Recognition of a Listeriaceae DUF4352 protein by a minibinder

A surface made largely of loops and strands, with charged groups lying among small hydrophobic side chains, poses a mixed chemical problem: a partner has to cover the nonpolar atoms while compensating any polar group that it strips of water. The site considered here, on a DUF4352 domain-containing protein from Listeriaceae, is such a surface, and its partner is a 77-residue minibinder. Nothing here is measured in a laboratory; structures and outcomes alike are computed predictions.

Target sequence: MKRIFKNITIFSTILILLSACSKNEVKEPFHQLHERVEAKGWKISLDQATYTEERDQDKESVEKILRLKVTVKNIAAEEQIFDATKLRVTDSKGKDLKVYPYENMVEKMPPKQSLTGYSYFIATEHVPYRVSYTYPITKDVFTWEVTPDDK

Starting binder sequence: LPESEVLYKARPIREGGRVVDVILYAYNRDGDEPLGAGLIKYSPERLEADVRDFLRELGLASPEAIRLQVEEVRRRV

The two are predicted to dock like this:
Amino acid sequence: MKRIFKNITIFSTILILLSACSKNEVKEPFHQLHERVEAKGWKISLDQATYTEERDQDKESVEKILRLKVTVKNIAAEEQIFDATKLRVTDSKGKDLKVYPYENMVEKMPPKQSLTGYSYFIATEHVPYRVSYTYPITKDVFTWEVTPDDK
Amino acid sequence: LPESEVLYKARPIREGGRVVDVILYAYNRDGDEPLGAGLIKYSPERLEADVRDFLRELGLASPEAIRLQVEEVRRRV
């Protein structure tokens, strides 16, 4: 009887409002690794950025893969889903990194739970990267600046 | 976008060795762009219906797309 319904989550949003060139009066400092950021309903930290040899089992990819380690906490009163495929990564030349279609973190999280997971991107050689998250409801944008750790 | 241009992935979530949930992914093969992700409670008898519902929410539901996503789940569980 406790069969929980399928969860229908649609995050097919392309957010282009992240213009660092706009006329902001206040420069927003980029967040550092391990810095926790509170969006409405989430606390998010980017814990690690590394290159990985992990690959999909198809063995066709020869690209360098960036792995982001992310810790999130649901601070809303309701169950929410965190979808790390909505993270954006931009290299220092302004190119968006493509998501590597792998086992990216998507988690159903009851209130107050914290989970750690990974998100994967196809790396470019132009570091540092800027990692950003846009909260779907408020459209607030949070940005970390990282240089991947080779170790 | 034709279904053959969509990459379907699945990640089972296990508790005590048993699959309890499955994360479903749909990616745009040409750009590796995520088209959507979702989570379902794993049930072999409801799998096709639950996959259909996930893909319908993305505007991707067709008999072939459902078969491909179901096959990916079955390969992973």

In the starting model, the binder meets the target through three strands, a loop and a helix. Each candidate in this ranked series carries one binder mutation, made on the best design so far and compared with it.

Candidate 1. The mutation p.Leu39Ile lies in the binder's third strand, where leucine rests against target Lys108. This variant of the starting design is predicted to be a stronger binder, and the mutation is carried forward. Ile39 touches target Val106 and Glu107 as well as Lys108, and binder Tyr27 gains contact with target Val99. Branching at the beta carbon suits a strand and may present the side chain better to this surface.

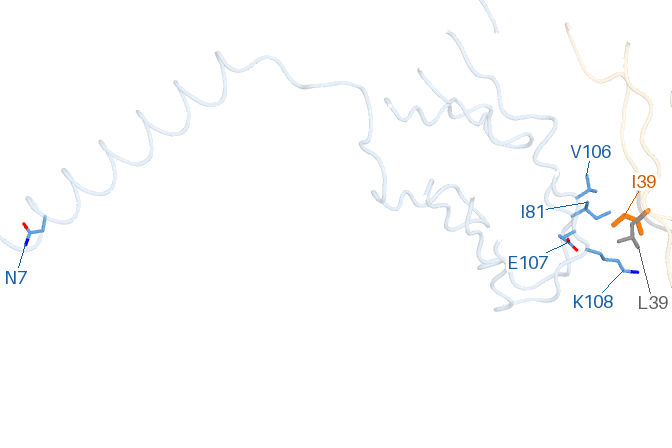
The p.Leu39Ile site, with the old side chain in gray, the new one in orange and target residues, including Val106, Glu107 and Lys108, in blue. The close-ups each come from a single predicted structure, whose polar contacts are dashed; some don't hold up in repeat predictions, and the text doesn't count them.

Candidate 2. In the first strand, p.Arg11Trp replaces an arginine that lies against target Glu103, hydrogen-bonds to the Val106 backbone and forms a salt bridge with Glu107. The modelled interface binds far worse, and arginine stays. The variant has no reliable placement on the target. A rigid, neutral indole probably cannot stand in for a flexible cation between acidic residues.

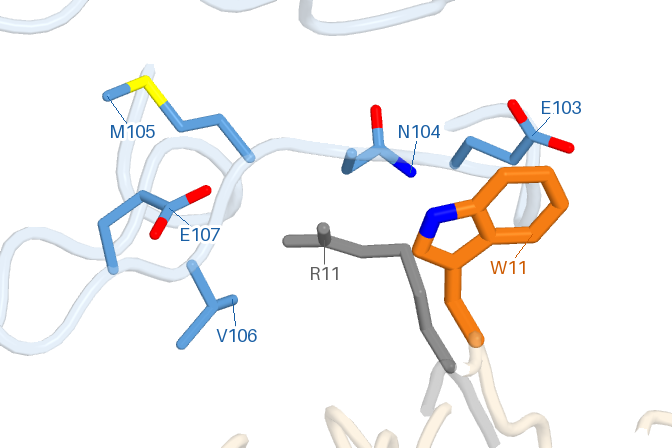
The p.Arg11Trp site beside target residues Glu103 to Glu107.

Candidate 3. Also in the first strand, p.Lys9Asn replaces a lysine that pairs with target Asp56. Modelled with the target, the variant seems a much weaker binder and is set aside. Its binding mode is too uncertain to describe, but asparagine plausibly lacks both the charge and the reach to engage this part of the target.

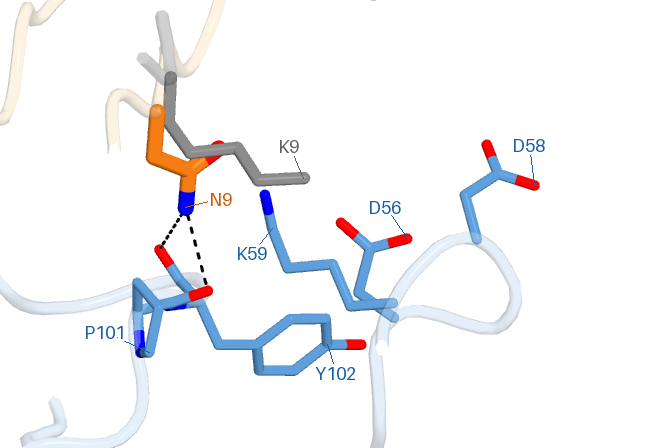
The p.Lys9Asn site with target Asp56, Asp58 and Lys59.

Candidate 4. The mutation p.Tyr27Trp enlarges a second-strand ring that covers target Val99 and Pro101 and hydrogen-bonds to Asn104 and the Tyr102 backbone. The variant is expected to bind far less tightly than the best design so far, and is dropped. No dependable arrangement of the complex emerges. The indole may be too large for the space, and it offers no hydroxyl.

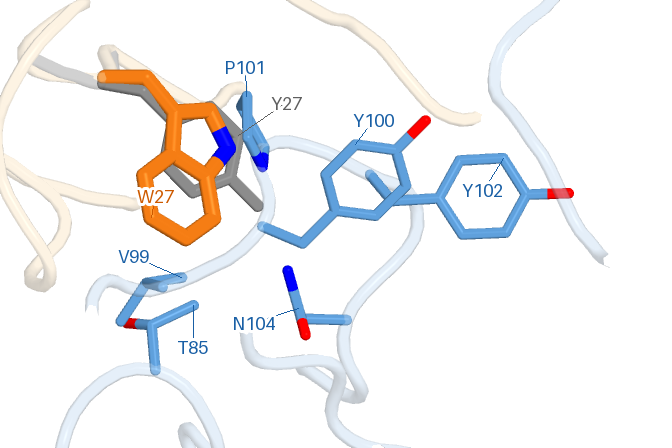
The p.Tyr27Trp variant laid onto the earlier design's pose, near target Val99, Pro101, Tyr102 and Asn104.

Candidate 5. With p.Lys9His, an imidazole replaces the amine that forms a salt bridge with target Asp56. The prediction reads as a probable loss in affinity, so lysine remains. His9 hydrogen-bonds to target Asp56, Lys59 and Glu103 and leans on Tyr102. Binder Arg76 switches its salt bridge from target Glu103 to Asp56, coming close to the like charge of Lys59. The hydrogen bonds of a mostly neutral ring apparently do not repay the lost lysine ion pair.

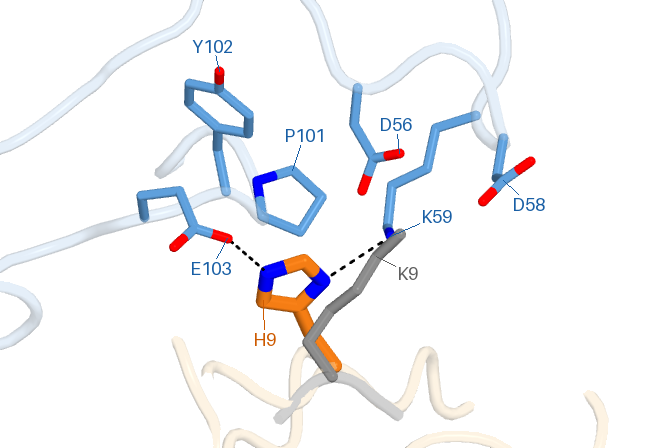
The p.Lys9His site with target Asp56, Lys59, Tyr102 and Glu103.

Candidate 6. In a binder loop, p.Asp32Leu replaces an aspartate that only grazes target Lys98. Computed binding rises, and the mutation joins p.Leu39Ile in the best design so far. Leu32 settles against target Lys98 and Pro101, which suggests that the lysine's hydrocarbon stem and the proline ring act together as a nonpolar patch. Elsewhere, binder Arg76 trades target Glu103 for Asp56, and binder Arg11 loses its hydrogen bond to the target Val106 backbone.

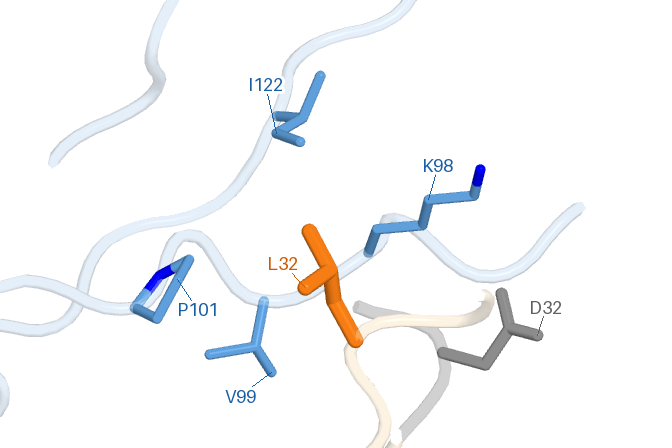
The p.Asp32Leu site with target Lys98, Val99, Pro101 and Ile122.

Candidate 7. The mutation p.Tyr27His puts a smaller ring where tyrosine now contacts target Val99 and Pro101 and hydrogen-bonds to Asn104. The variant is predicted to be a far weaker binder and is not kept. Its position on the target is unresolved. Histidine is probably too short to cover the nonpolar pair and also reach the asparagine.

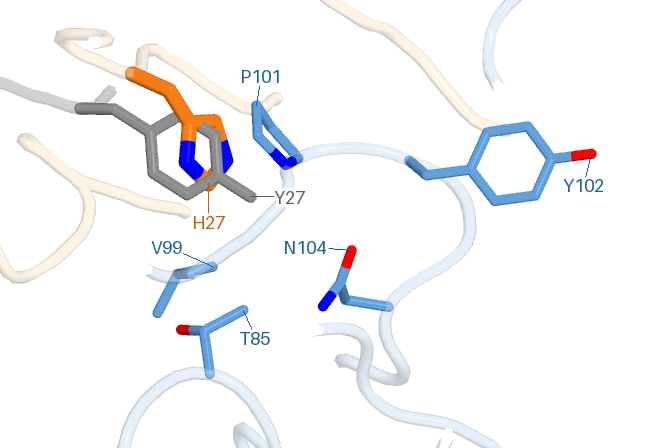
The p.Tyr27His site with target Val99, Pro101 and Asn104.

Candidate 8. In the second strand, p.Ile23Val shortens by one carbon a side chain that touches target Val106. The modelled interface binds about as well as before, and isoleucine is retained. Val23 still reaches the same partner, so the extra carbon seems dispensable. Changes elsewhere may offset each other: binder Arg11, Tyr25 and Leu32 gain contacts, while binder Arg75 and Arg76 lose salt bridges.

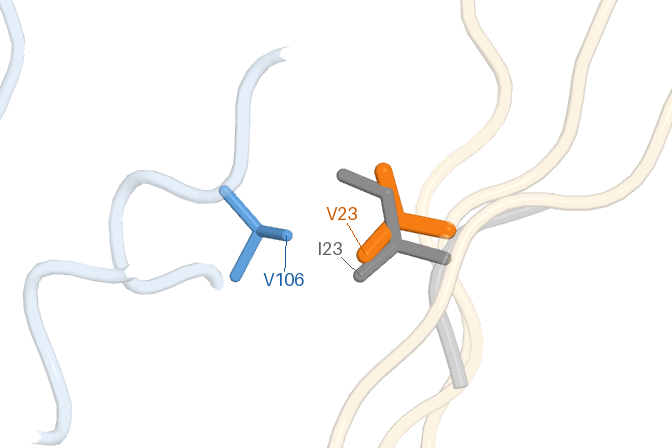
The p.Ile23Val site beside target Val106.

Candidate 9. The mutation p.Lys9Glu reverses the charge of a residue that, in the best design so far, pairs with target Asp56 and Asp58. In the modelled complex it seems a weaker binder, and it is passed over. Glu9 sits near the like charge of target Asp56, although it forms a salt bridge with Lys59 and touches Pro101; binder Leu32 adds a main-chain hydrogen bond to target Val99. Repulsion is the likely cost. Contact with target Lys59, which histidine also makes, may be why both fare less badly than asparagine.

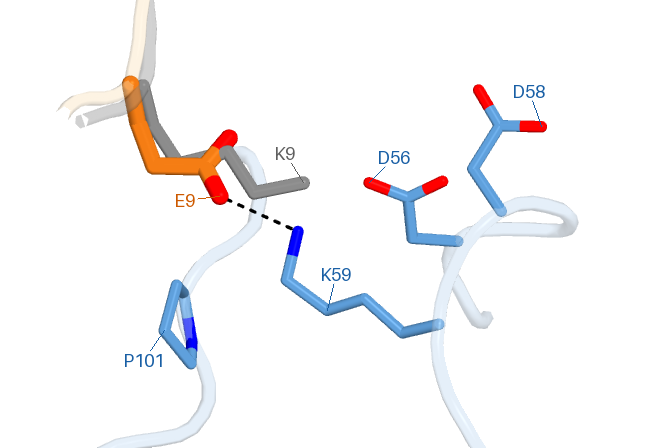
The p.Lys9Glu site with target Asp56, Asp58, Lys59 and Pro101.

Candidate 10. In the first strand, p.Leu7Phe substitutes an aromatic ring for a leucine resting on target Pro101. The variant is expected to bind less tightly than the best design so far, and leucine stays. Phe7 meets the same proline, so the contacts do not explain the loss.

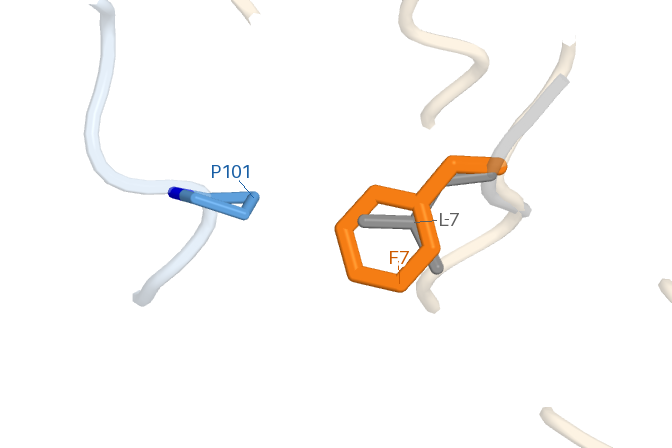
The p.Leu7Phe site beside target Pro101.

Candidate 11. The mutation p.Tyr27Phe removes the hydroxyl from the tyrosine that contacts target Val99 and Pro101 and hydrogen-bonds to Asn104. The prediction points to a large loss in affinity, and the mutation is rejected. Phe27 keeps both nonpolar contacts and adds target Thr85, but the hydrogen bond is gone, and binder Pro34 loses touch with target Val99. Since the ring is unchanged, this is the clearest sign that the hydroxyl matters, and it fits the tryptophan and histidine results.

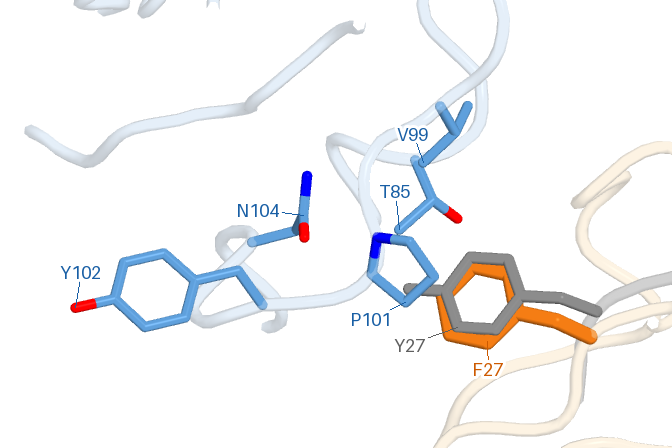
The p.Tyr27Phe site with target Thr85, Val99, Pro101 and Asn104.

Candidate 12. In the binder loop, p.Gly31Thr adds a side chain where glycine has only marginal contact with target Lys98. Predicted binding rises, and the mutation is carried forward with p.Asp32Leu/p.Leu39Ile. Thr31 likewise only brushes that lysine, while binder Lys9 gains contact with target Pro101. The local contacts do not account for the gain; one possibility is that replacing glycine stiffens the loop.

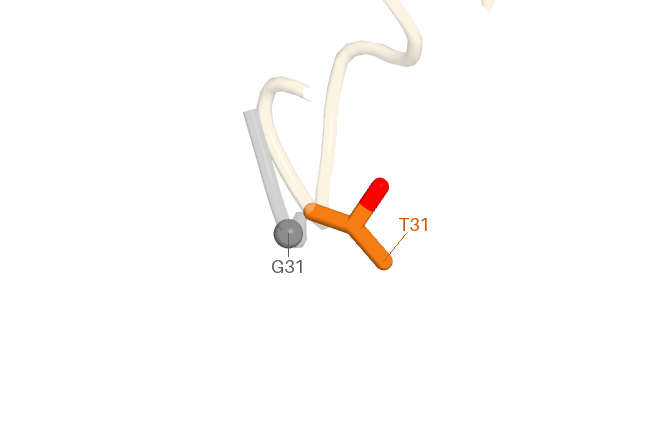
The p.Gly31Thr site, with no target residue near enough to be drawn.

Candidate 13. In the second helix, p.Arg75Gly removes a side chain that hydrogen-bonds to target Gln57. The variant is predicted to be about equally effective as a binder, and the best design so far is unchanged. Gly75 makes no consistent contact, and binder Tyr27 regains contact with target Val99. The lost hydrogen bond probably contributes little, as is common when water can take its place.

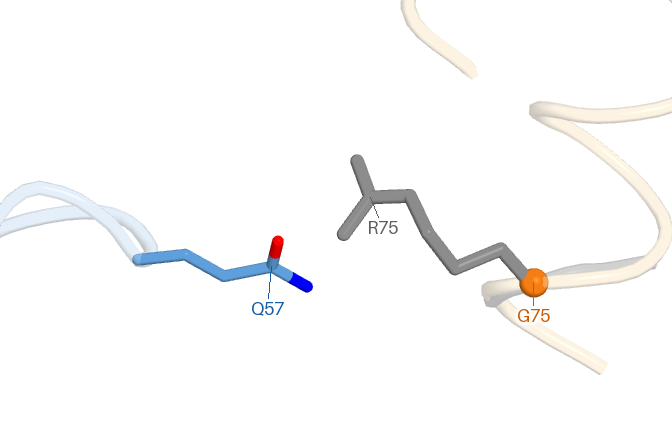
The p.Arg75Gly site beside target Gln57.

Candidate 14. The mutation p.Tyr25Arg replaces a second-strand ring that lies across target Thr85, Asn104 and Val106 and hydrogen-bonds to the Asn104 backbone. The computed interface binds far worse, so tyrosine remains. Arg25 forms a salt bridge with target Asp83, hydrogen-bonds to Thr85 and touches Val106, but the binder shifts. Its Tyr27 loses the hydrogen bond to target Asn104, and its Lys9 and Arg11 no longer rest against target Pro101 and Glu103, respectively. The new ion pair seems a poor exchange for the fit of the surrounding interface.

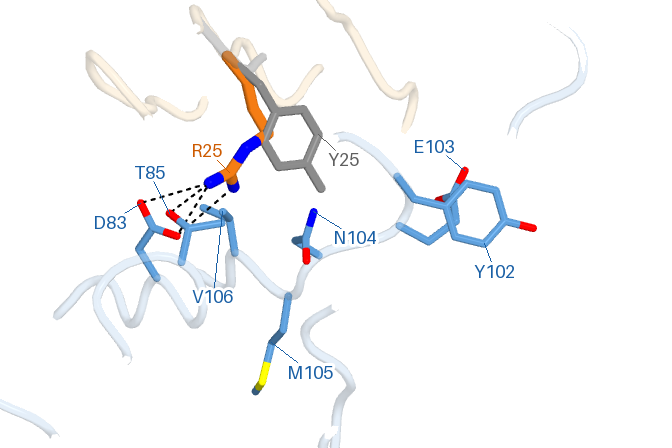
The p.Tyr25Arg site with target Asp83, Thr85, Asn104 and Val106.

Candidate 15. With p.Lys9Arg, arginine replaces a lysine that now pairs with target Asp56 and lies against Pro101. Modelled in the complex, the variant seems no different as a binder, and lysine is kept. Arg9 forms salt bridges with target Asp56 and Asp58 but gives up the proline contact. Taken with the other replacements here, this suggests that either long cation will serve.

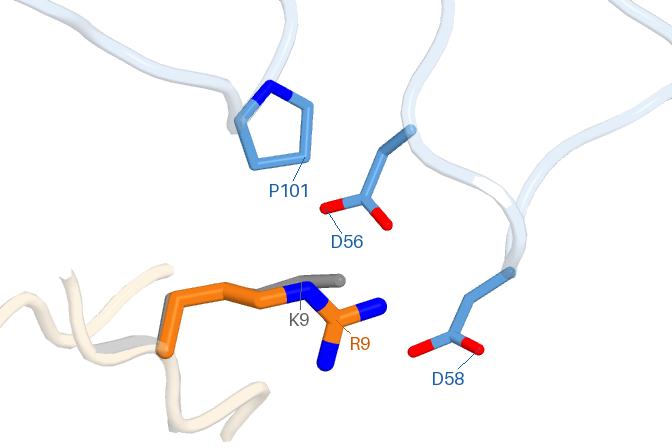
The p.Lys9Arg site with target Asp56, Asp58 and Pro101.

Candidate 16. In the binder loop, p.Pro34Gln replaces a proline seated against target Thr85 and Val99. The variant is expected to bind far less tightly than the best design so far, and is not adopted. It cannot be placed on the target with any certainty. Proline probably supplies both a compact nonpolar surface and a backbone restraint, which flexible, polar glutamine lacks.

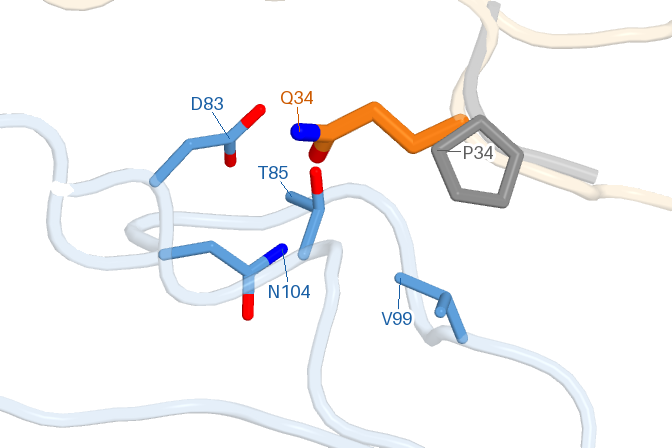
The p.Pro34Gln variant laid onto the earlier design's pose, near target Thr85 and Val99.

The best design overall is p.Gly31Thr/p.Asp32Leu/p.Leu39Ile. Its interface is modelled with confidence, and it is predicted to bind far better than the starting design.

Final binder sequence: LPESEVLYKARPIREGGRVVDVILYAYNRDTLEPLGAGIIKYSPERLEADVRDFLRELGLASPEAIRLQVEEVRRRV

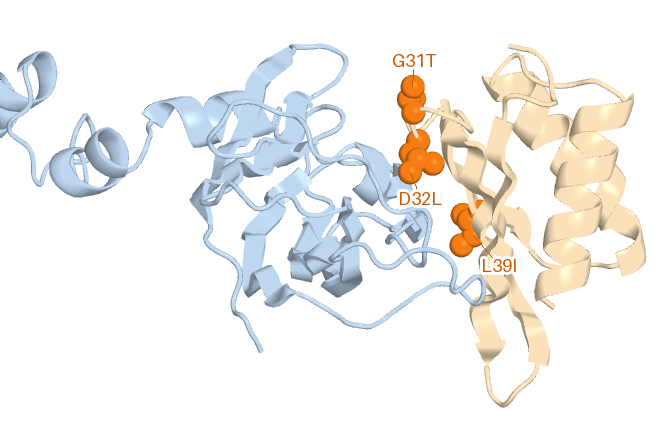
The whole final complex, with the target in pale blue, the binder in pale orange and the side chains that differ from the start as orange spheres.

The predictions favor an interface centred on two binder tyrosines that combine packing with hydrogen bonding. Tyr25 covers target Thr85 and Val106 and bonds to the Asn104 backbone, while Tyr27 covers target Pro101 and bonds to the Asn104 side chain. Beside them, the models prefer a long cation at binder position 9, facing target Asp56, and arginine over tryptophan at position 11, near target Glu103.

In the binder loop, the predictions favor proline at 34, leucine at 32 against target Lys98 and Pro101, and, for less clear reasons, threonine at 31. On the binder strands they favor aliphatic residues: isoleucine at 39, leucine at 7, and either isoleucine or valine at 23. Binder Arg75 appears dispensable. The changes they disfavor are replacing either tyrosine, even Tyr27 with another aromatic residue, removing the positive charge at 9, placing a bulky ring at 7 or 11, and exchanging the loop proline for a flexible polar residue.